Target: peptidylamidoglycolate lyase from *Rotaria*, possibly one domain of the full protein.

Target sequence: MPHGLAVDREENLWLTDVGMHQVFKYSNGERILTLGESFVPGNDESHFCKPTDGVVSNDGSKIYVADRENGRIVCFDDEINDDDSDDETNENNQSQVKATIDHPLMRTVHAIHYDPIKHRLYAVSGRLRQSRAMGFTFSVHPESFGQLITT

Starting binder, a 93-residue minibinder: SEELADFYALFKEASDLPSMFIVALIFLAKLDQKAAAEAMRYIERYEDGEISAREAFRHILDLARKSGRKRDPRTSRFLEENISELEEEIERH

The predicted pose of the binder on its target:
Amino acid sequence: MPHGLAVDREENLWLTDVGMHQVFKYSNGERILTLGESFVPGNDESHFCKPTDGVVSNDGSKIYVADRENGRIVCFDDEINDDDSDDETNENNQSQVKATIDHPLMRTVHAIHYDPIKHRLYAVSGRLRQSRAMGFTFSVHPESFGQLITT
Amino acid sequence: SEELADFYALFKEASDLPSMFIVALIFLAKLDQKAAAEAMRYIERYEDGEISAREAFRHILDLARKSGRKRDPRTSRFLEENISELEEEIERH
């Protein structure tokens, strides 16, 4: 079942699919990028477990994915948008996790929001009717990437 | 409508005020990103001590109702049907 929808500055559509454990990018109605392995869950650099949300950085260079059942936010570089020369030699266009954000109390990640002005990611963790919802604020500045911001 | 019910449940089950603000902010951002940016300014005013949490949430609720009327009739109807409960949750904190 599709979840999470982000539109980047070039009007490309990013979708998560919880059941397939995948993230897709569409351009002009065509699927141009596939992340994760169809119907294969995992918690490594090439897999997701029920990815439920996605957001894109302002310059379009990064995608953040709420990898719900793995309790992490994963960051990918969107290299397809950066350079057209000889990209055909890339390894099957499979992107790998460039970085992850997690926290011991963030057992799941239900939804996220990116603030480009403050360079922050907001996340909510919670399982409906099983645990209390917890909100998290993380820095996405390079020098403090993934650090919890307490207020 | 199932997404709305999910965010409403998360809001009611939020563990503290910062968590309530984050749930509200994420919901509003999915409805209307410009309204979410405005909501963040009210949250900042609360953090700076200029307004109470109650005042900030009421502004955020008003933004959600306005955006719902403009962008999503189902969201607007849901908010109006649950306005009293939302205000009670705000008052609990």
């Amino acid at each position: 079942m599709p979840h999470g929808l982000a539109v980047d500055r070039e009007e490309n559509l990013w979708l998560t699919d919880v059941g397939m454990h995948q993230v897709f990018k569409y351009s002009n109605g065509e699927r141009i990028l596939t992340l994760g392995e169809s119907f294969v869950p995992g918690n490594d650099e090439s897999h997701f477990c029920k990815p439920t949300d996605g957001v894109v950085s302002n310059d379009g260079s990064k995608i953040y994915v709420a990898d719900r059942e793995n309790g992490r936010i994963v960051c990918f570089d969107d290299e397809i948008n950066d350079d057209d020369s000889d990209d055909e030699t890339n390894e099957n266009n499979q992107s790998q996790v460039k970085a992850t954000i997690d926290h011991p109390l963030m057992r799941t990640v239900h939804a996220i929001h990116y603030d480009p002005i403050k360079h922050r990611l907001y996340a909510v963790s919670g399982r409906l009717r099983q645990s209390r919802a917890m909100g998290f604020t993380f820095s996405v500045h390079p020098e403090s990437f993934g650090q919890l911001i307490t207020t | 409508s199932e997404e709305l019910a999910d965010f409403y449940a998360l809001f009611k089950e939020a563990s503290d005020l910062p968590s309530m603000f984050i749930v509200a902010l994420i919901f509003l951002a999915k409805l209307d990103q410009k309204a979410a940016a405005e909501a963040m300014r009210y949250i900042e005013r609360y953090e700076d001590g200029e307004i109470s949490a109650r005042e900030a949430f009421r502004h955020i609720l008003d933004l959600a109702r306005k955006s719902g009327r403009k962008r999503d009739p189902r969201t607007s109807r849901f908010l109006e049907e649950n306005i009293s409960e939302l205000e009670e949750e705000i008052e609990r904190h």

All structures and effects here are computed, not measured: each outcome rests on how a structure prediction model scored the interface, and no assay was run.

## Mutant 1: p.Leu10Phe/p.Met40Ser

p.Leu10Phe (helix 1) and p.Met40Ser (helix 3) were made together on the starting design, and predicted binding was stronger. Leu10 had sat against the target's His110, Val124, Leu128 and Ala133. Phe10 kept all four and added Gly126. Met40 had made only marginal contact with the target's Asp115, Lys118 and Tyr122, whereas Ser40 formed a hydrogen bond to Lys118. A likely reason is that the larger aromatic ring filled more of a mostly nonpolar site, though the pair was not separated. Both edits were carried forward, and this mutant became the reference.

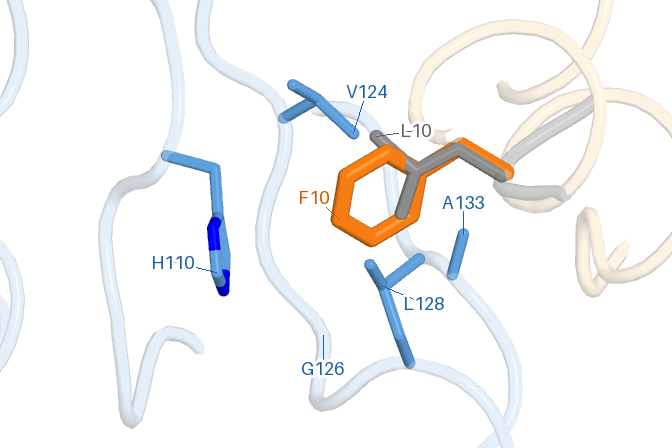
Close-up of p.Leu10Phe, with the old side chain in gray, the new one in orange and the target's His110, Val124, Gly126, Leu128 and Ala133 in blue. Here and below, any dashes link polar atoms that lie close in one sampled model; some don't hold up in repeat predictions, and the text doesn't count them.

## Mutant 2: p.Ala9Glu/p.Leu25Phe

With p.Ala9Glu in helix 1 and p.Leu25Phe in helix 2, predicted binding was much weaker. Phe25 still touched the same target residues as Leu25, His113 and Tyr122. Ala9 had only grazed the target's Leu128, and Glu9 made no lasting contact. The losses lay elsewhere: Asp6 left Leu128, Ile22 left Phe136, and the Ser15 side chain lost its hydrogen bond to the backbone of Ala133. Glu47 did gain a salt bridge with the target's Arg120. The bulkier ring at 25 may have disturbed the neighboring fit, but Glu9 came with it, so the cause stayed open. The reference was unchanged.

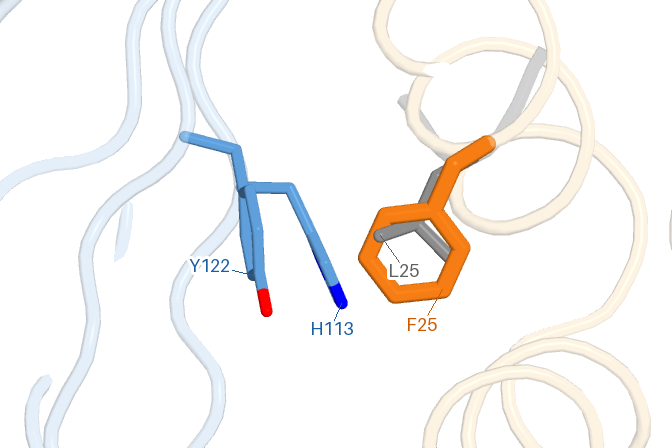
Close-up of p.Leu25Phe, with the target's His113 and Tyr122.

## Mutant 3: p.Ser15Glu/p.Glu44Asp

p.Ser15Glu, in the loop between helices 1 and 2, was paired with p.Glu44Asp in helix 3, and predicted binding was about the same. Ser15 had touched the target's Arg132 and made two hydrogen bonds to the backbone of Ala133, one from its own backbone and one from its side chain. Glu15 held none of these. Asp44 kept the salt bridge to the target's Lys118, as expected for a side chain of the same charge. The whole pose shifted: Phe7 exchanged Ala111 for His110 and Val124, while Glu3 gained a hydrogen bond to His110. These new contacts may have offset the lost ones. Neither edit was carried forward.

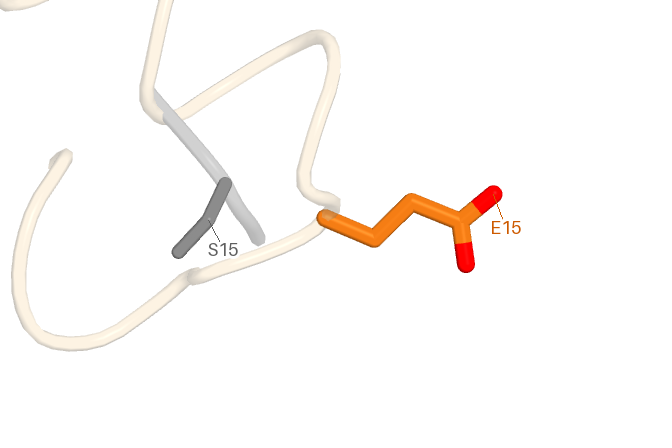
Close-up of p.Ser15Glu, with the old binder laid onto the new pose and no target residue close enough to be drawn.

## Mutant 4: p.Leu25Tyr/p.Lys30Arg

Both edits, p.Leu25Tyr and p.Lys30Arg, sat in helix 2, and predicted binding was much weaker. The listed contacts did little to explain it. Tyr25 still met the target's His113 and Tyr122, and Arg30 kept the salt bridge that Lys30 had made with Asp53. Glu47 even gained a salt bridge with Arg120, while Asp6 lost its contact with Leu128. One possibility is that tyrosine's added size and polar hydroxyl suited this spot poorly, but the pair could not show which edit mattered. The reference stayed as it was.

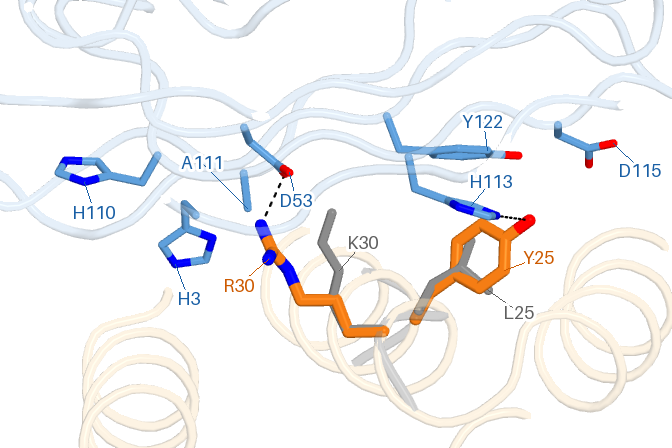
Close-up of p.Leu25Tyr and p.Lys30Arg, with the target's Asp53, His113 and Tyr122 among the residues drawn.

## Mutant 5: p.Ala14Asn/p.Val23Glu

p.Ala14Asn changed the loop after helix 1, and p.Val23Glu changed helix 2. Predicted binding was much weaker, and the model could not place the binder reliably, so no new contacts could be read. In the reference, the backbone of Ala14 had made a hydrogen bond to the target's Arg132, and Val23 had rested against Val124. Putting a charged side chain against a nonpolar valine was a plausible source of the loss, although Asn14 could also have contributed. Neither edit was kept.

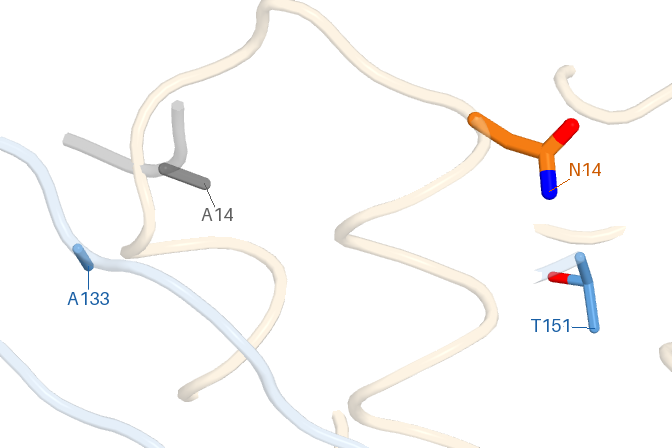
Close-up of p.Ala14Asn, with the variant laid onto the earlier design's pose and the target's Ala133 and Thr151 drawn.

## Mutant 6: p.Ser19Thr/p.Val23Arg

Here p.Ser19Thr and p.Val23Arg both fell in helix 2, and predicted binding was much weaker. Thr19 kept Ser19's contact with the target's Met134 and its side-chain hydrogen bond to the backbone of Gly135, and it also touched Gly135 directly. Arg23 still lay against Val124. Helix 1, however, lost ground: Asp6 left Leu128, Phe7 left Ala111 and Phe10 left His110. A charged arginine beside Val124 may have been poorly accommodated, as it lacked valine's nonpolar match. The reference did not change.

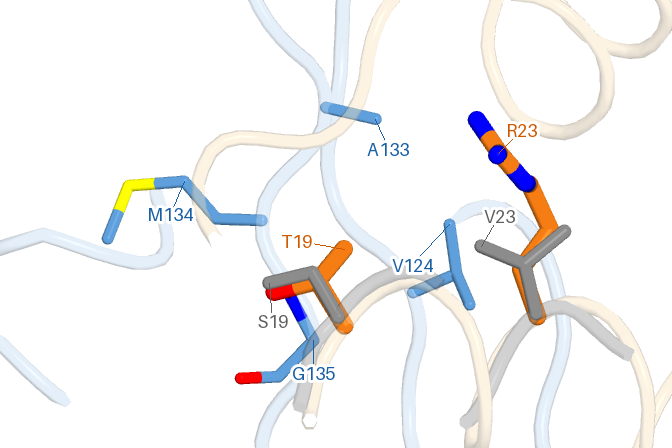
Close-up of p.Ser19Thr and p.Val23Arg, with the target's Val124, Ala133, Met134 and Gly135.

## Mutant 7: p.Ala9Asn/p.Glu44Asp

p.Ala9Asn in helix 1 joined p.Glu44Asp in helix 3, and predicted binding was essentially unchanged. Ala9 had skimmed the target's Leu128, and Asn9 skimmed Arg129 instead. Asp44 again held the salt bridge to Lys118, though without the closer side-chain contact that Glu44 had made there. Ile26 gained contact with His113. The preserved negative charge at 44 probably helped keep the interface level. The edits were not carried forward.

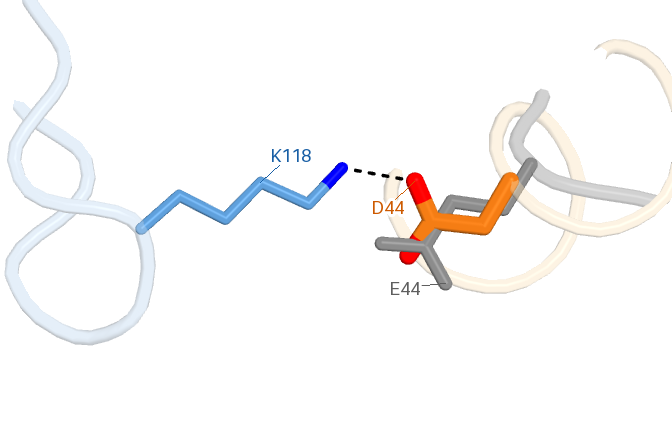
Close-up of p.Glu44Asp, with the target's Lys118.

## Mutant 8: p.Phe10Leu/p.Ser19Leu

p.Phe10Leu returned position 10 to its starting residue, and p.Ser19Leu placed a nonpolar side chain in helix 2. Predicted binding was much weaker, and the new pose was too uncertain to read contacts from. In the reference, Phe10 had covered the target's His110, Val124, Gly126, Leu128 and Ala133. Ser19 had touched Met134 and made a side-chain hydrogen bond to the backbone of Gly135. Leucine cannot make that bond, which may have been part of the cost, but the smaller residue at 10 was changed at the same time. The reference still carried Phe10 and Ser19.

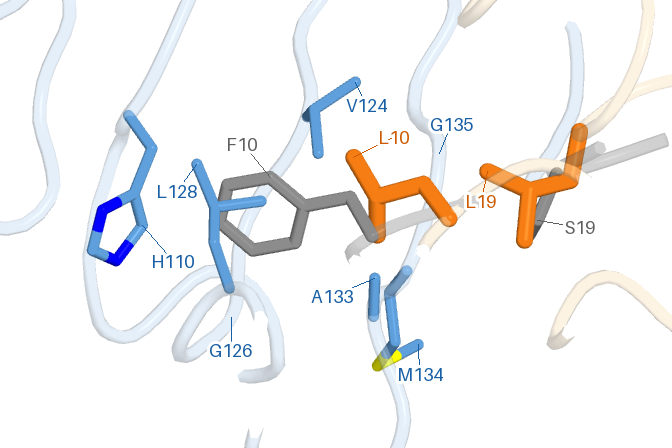
Close-up of p.Phe10Leu and p.Ser19Leu, with the target's His110, Val124, Leu128, Met134 and Gly135 among the residues drawn.

## Mutant 9: p.Ala29Leu/p.Gln33Tyr

p.Ala29Leu near the end of helix 2 and p.Gln33Tyr in helix 3 were tried together, and predicted binding was much weaker. Ala29 had rested against the target's His113, but Leu29 made no steady contact with the target. Gln33 had brushed His113, and Tyr33 only brushed Ile117. Phe7 also lost Ala111. The small alanine may have fitted close to the target where a larger leucine did not, yet Tyr33 could have added to the problem. The reference kept Ala29 and Gln33.

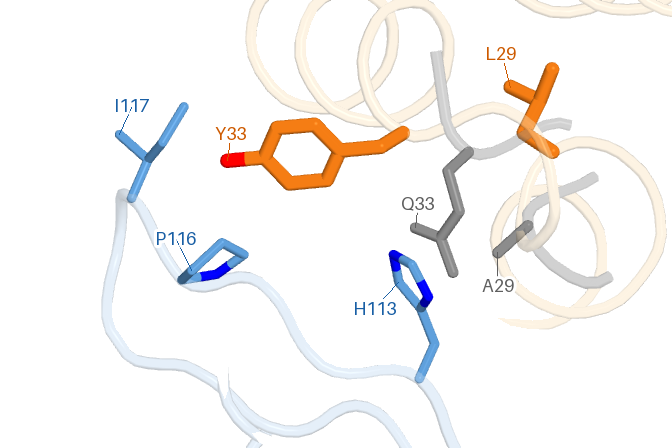
Close-up of p.Ala29Leu and p.Gln33Tyr, with the target's His113, Pro116 and Ile117.

## Mutant 10: p.Phe10Leu/p.Ser19Lys

p.Phe10Leu appeared again, this time with p.Ser19Lys, and predicted binding was much weaker. Once more the model gave no dependable placement, so the fate of individual contacts was unknown. At stake were Phe10's broad contact around the target's Val124 and Leu128, and Ser19's contact with Met134 and hydrogen bond to the backbone of Gly135. Lysine's length and charge may have suited the space filled by serine badly, but the change at 10 clouded that reading. Neither edit was retained.

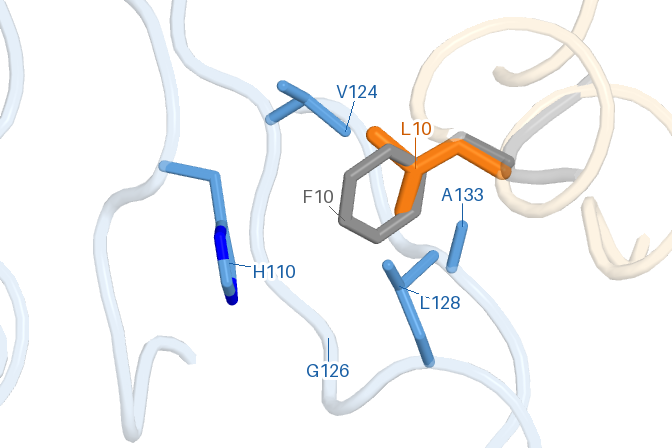
Close-up of p.Phe10Leu, with the variant laid onto the earlier design's pose and the target's His110, Val124, Gly126, Leu128 and Ala133 drawn.

## Mutant 11: p.Phe10Leu/p.Ile22Asn

With p.Phe10Leu in helix 1 and p.Ile22Asn in helix 2, predicted binding was much weaker. This time the contacts were readable. Leu10 held only the target's Val124 and Ala133, losing His110, Gly126 and Leu128. Asn22 kept Tyr122 and Gly135, and it gained hydrogen bonds to the backbone of Phe136 and to Thr137. Ser40 lost its bond to Lys118. The reduced nonpolar contact probably outweighed the new polar bonds, with both edits possibly contributing. The reference was left in place.

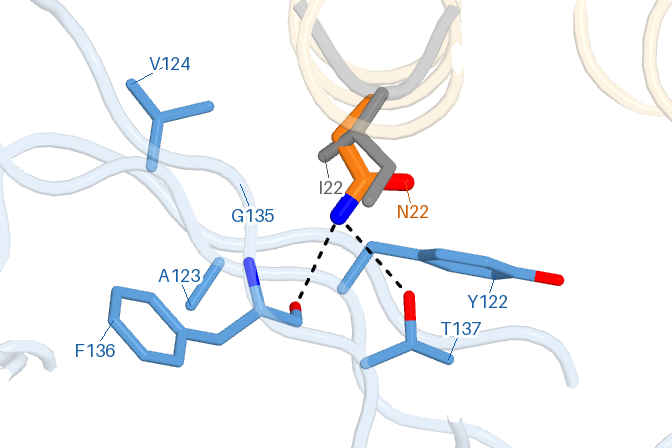
Close-up of p.Ile22Asn, with the target's Tyr122, Gly135, Phe136 and Thr137 among the residues drawn.

## Mutant 12: p.Ala36Leu/p.Glu47Asp

Both p.Ala36Leu and p.Glu47Asp lay in helix 3, and predicted binding was much weaker. Leu36 made firmer contact with the target's His113 than Ala36 had. Glu47 had just reached Thr151, whereas Asp47 touched Lys118 and formed salt bridges with Lys118 and Arg120. In exchange, Ser40 lost its hydrogen bond to Lys118 and Glu44 lost its salt bridge there. The larger Leu36 may have pushed helix 3 into a less favorable position, but the gained contacts alone did not explain so large a drop. The edits were not carried forward.

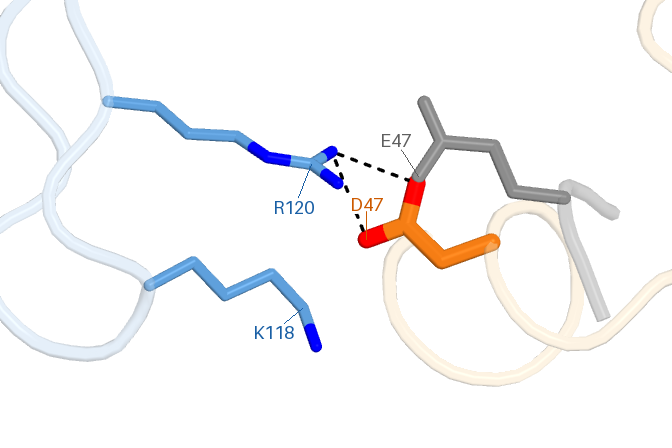
Close-up of p.Glu47Asp, with the old binder laid onto the new pose and the target's Lys118 and Arg120 drawn.

## Mutant 13: p.Asp6Met/p.Ile26Met

p.Asp6Met in helix 1 and p.Ile26Met in helix 2 gave much weaker predicted binding. Met6 moved from the target's Leu128 to His110. Met26 kept every contact of Ile26, namely Ala111, Ile112, Tyr122, Ala123 and Val124, and added His113. Ser40 lost its hydrogen bond to Lys118. The contact lists therefore accounted for little of the drop. Methionine's more flexible side chain may have held the site less firmly than isoleucine, but this remained a guess. The reference kept Asp6 and Ile26.

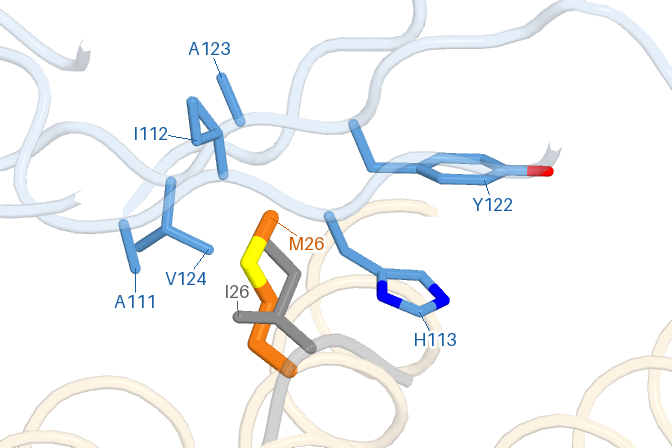
Close-up of p.Ile26Met, with the target's Ala111, Ile112, His113, Tyr122, Ala123 and Val124.

## Mutant 14: p.Glu13Asp/p.Ile26Gln

p.Glu13Asp near the end of helix 1 was combined with p.Ile26Gln in helix 2, and predicted binding was much weaker, without a trustworthy pose. Glu13 had contributed a hydrogen bond between its backbone and that of the target's Ala133. Ile26 had lain across Ala111, Ile112, Tyr122, Ala123 and Val124. A polar glutamine was probably a poor replacement in such a largely nonpolar setting, though the edit at 13 was not ruled out. The reference was unchanged.

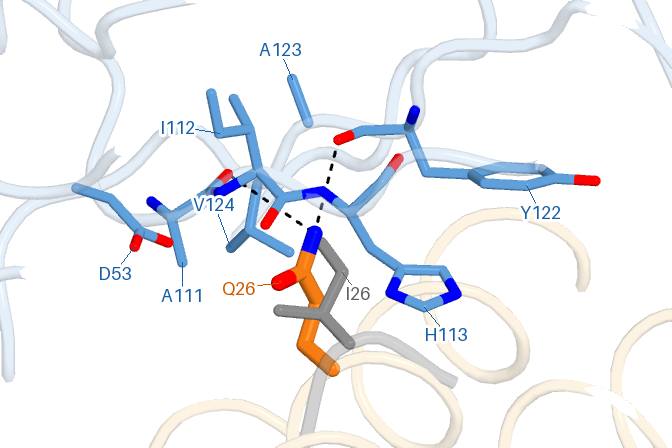
Close-up of p.Ile26Gln, with the target's Ala111, Ile112, Tyr122, Ala123 and Val124 among the residues drawn.

## Mutant 15: p.Glu13Arg/p.Leu25Trp

After p.Glu13Arg in helix 1 and p.Leu25Trp in helix 2, predicted binding was much weaker. Arg13 kept the backbone bond to the target's Ala133, touched Gln130 and made a side-chain hydrogen bond to Gln130's backbone. Trp25 kept His113 and Tyr122 and reached Asp115. Yet Phe7 lost Ala111 and Ser40 lost Lys118. Tryptophan's bulk may have forced these shifts, but Arg13 was an equally untested suspect. Neither edit entered the reference.

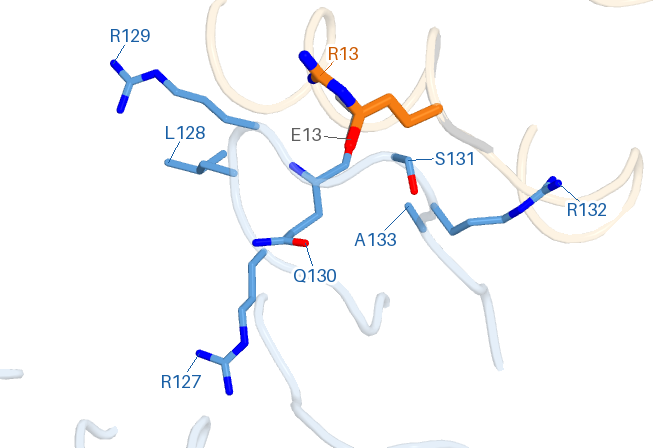
Close-up of p.Glu13Arg, with the target's Arg129, Gln130, Arg132 and Ala133 among the residues drawn.

## Mutant 16: p.Ser15Ile/p.Lys30Leu

p.Ser15Ile in the loop and p.Lys30Leu in helix 2 were made together, and predicted binding was much weaker. Ile15 kept the contact with the target's Arg132 and the backbone bond to Ala133, and added Met134, but lost serine's side-chain hydrogen bond. Leu30 lost the salt bridge to Asp53 and found no steady partner. Phe7 also left Ala111, and Ile26 left Tyr122. Removing the positive charge opposite Asp53 was a likely contributor, though not an isolated one. The reference kept Ser15 and Lys30.

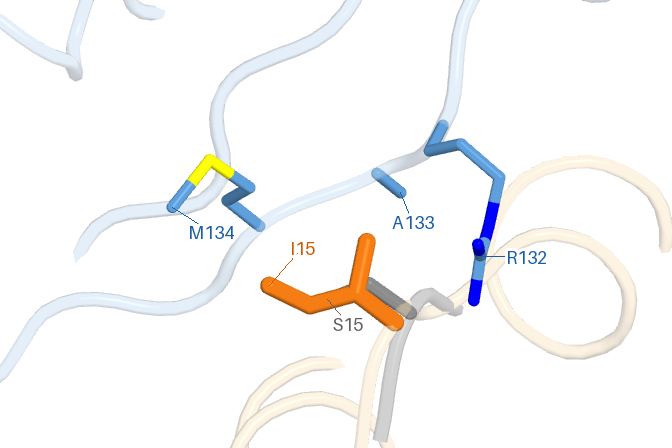
Close-up of p.Ser15Ile, with the target's Arg132, Ala133 and Met134.

## Mutant 17: p.Ala9Glu/p.Ala37Tyr

p.Ala9Glu returned in helix 1, now with p.Ala37Tyr in helix 3, and predicted binding was stronger. Glu9 lay against the target's Leu128 and Arg129, where Ala9 had only grazed Leu128. Ala37 had made no steady contact, while Tyr37 covered His113, Asp115 and Pro116. The large aromatic side chain probably supplied useful new surface, although the two edits were not tested apart. Both were carried forward, and this mutant became the reference.

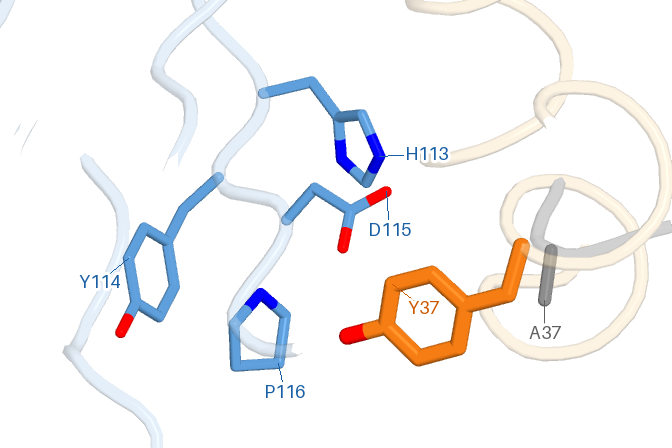
Close-up of p.Ala37Tyr, with the target's His113, Tyr114, Asp115 and Pro116.

## Mutant 18: p.Glu13Ala/p.Arg41Asp

p.Glu13Ala in helix 1 and p.Arg41Asp in helix 3 were added to the new reference, and predicted binding was stronger. Ala13 kept the backbone bond to the target's Ala133 and gained another from its backbone to Arg132. Arg41 had made no steady contact, but Asp41 formed a salt bridge with Lys118. Nearby, Tyr37 reached Ile117, Ser40 lay against Lys118, and Glu44 gained a salt bridge with Arg120. The swap from positive to negative charge beside Lys118 offered a simple partial explanation. Both edits were carried forward.

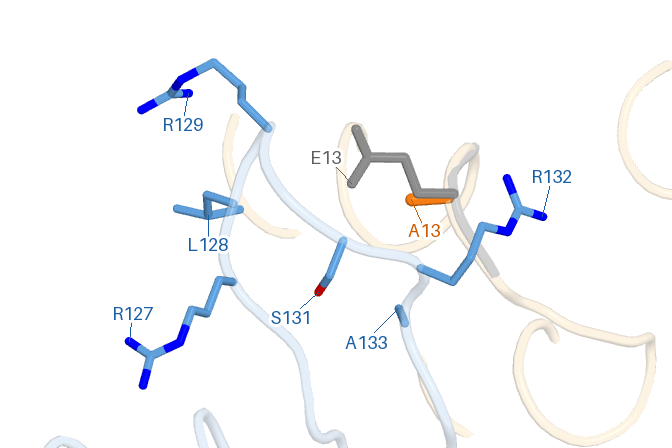
Close-up of p.Glu13Ala, with the target's Arg129, Arg132 and Ala133 among the residues drawn.

## The resulting design

Mutant 18 was the overall best. It carried p.Ala9Glu/p.Leu10Phe/p.Glu13Ala/p.Ala37Tyr/p.Met40Ser/p.Arg41Asp, and its predicted binding was far stronger than that of the starting design.

Final sequence: SEELADFYEFFKAASDLPSMFIVALIFLAKLDQKAAYEASDYIERYEDGEISAREAFRHILDLARKSGRKRDPRTSRFLEENISELEEEIERH

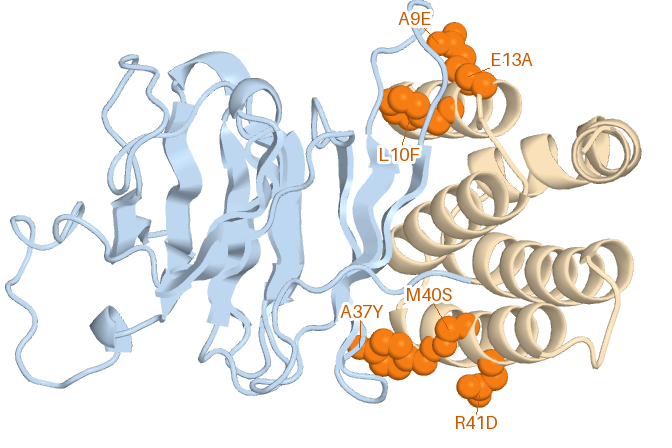
The whole final complex, with the target in pale blue, the binder in pale orange and the side chains that differ from the start as orange spheres.

## What this target wanted from a binder

The predictions favored a nonpolar core from helices 1 and 2. Phe10 covered the target's His110, Val124, Gly126, Leu128 and Ala133, and every return to leucine came with much weaker predicted binding, always beside a second edit. Ile22, Val23, Leu25 and Ile26 carried the rest. Polar or charged replacements at 22, 23 and 26 fared badly, as did methionine at 26 and all three aromatic residues at 25. Since each had a partner, these were cautions, not proofs.

Small residues were favored at two places. Ser19 bonded to the backbone of Gly135, and threonine, leucine and lysine there all accompanied large losses, even though threonine kept the bond. Ala29 sat close to His113, and the one larger residue tried there did poorly.

Around the target's Lys118 and Arg120, helix 3 was best served by negative charge: Asp41 and Glu44 in the final design, with aspartate also tolerated at 44. Tyr37 added aromatic contact with His113, Asp115, Pro116 and Ile117. Opposite Asp53, a positive charge at 30 looked sensible, but arginine kept the salt bridge in a mutant that still fared badly, so charge alone was not enough.

Some positions were more permissive. At 9, asparagine was neutral, and glutamate appeared in both a much weaker and a stronger mutant. At 13, the backbone contact with Ala133 mattered more visibly than the side chain, and alanine was favored over the aspartate and arginine pairings. At 15, serine's bonds to Ala133 were lost without a net change in one shifted pose, so they did not seem indispensable.

The broader lesson was that added contacts did not guarantee stronger predicted binding. The predictions favored keeping the nonpolar core intact and building outward from helix 3, with aromatic surface near Pro116 and negative charge near Lys118.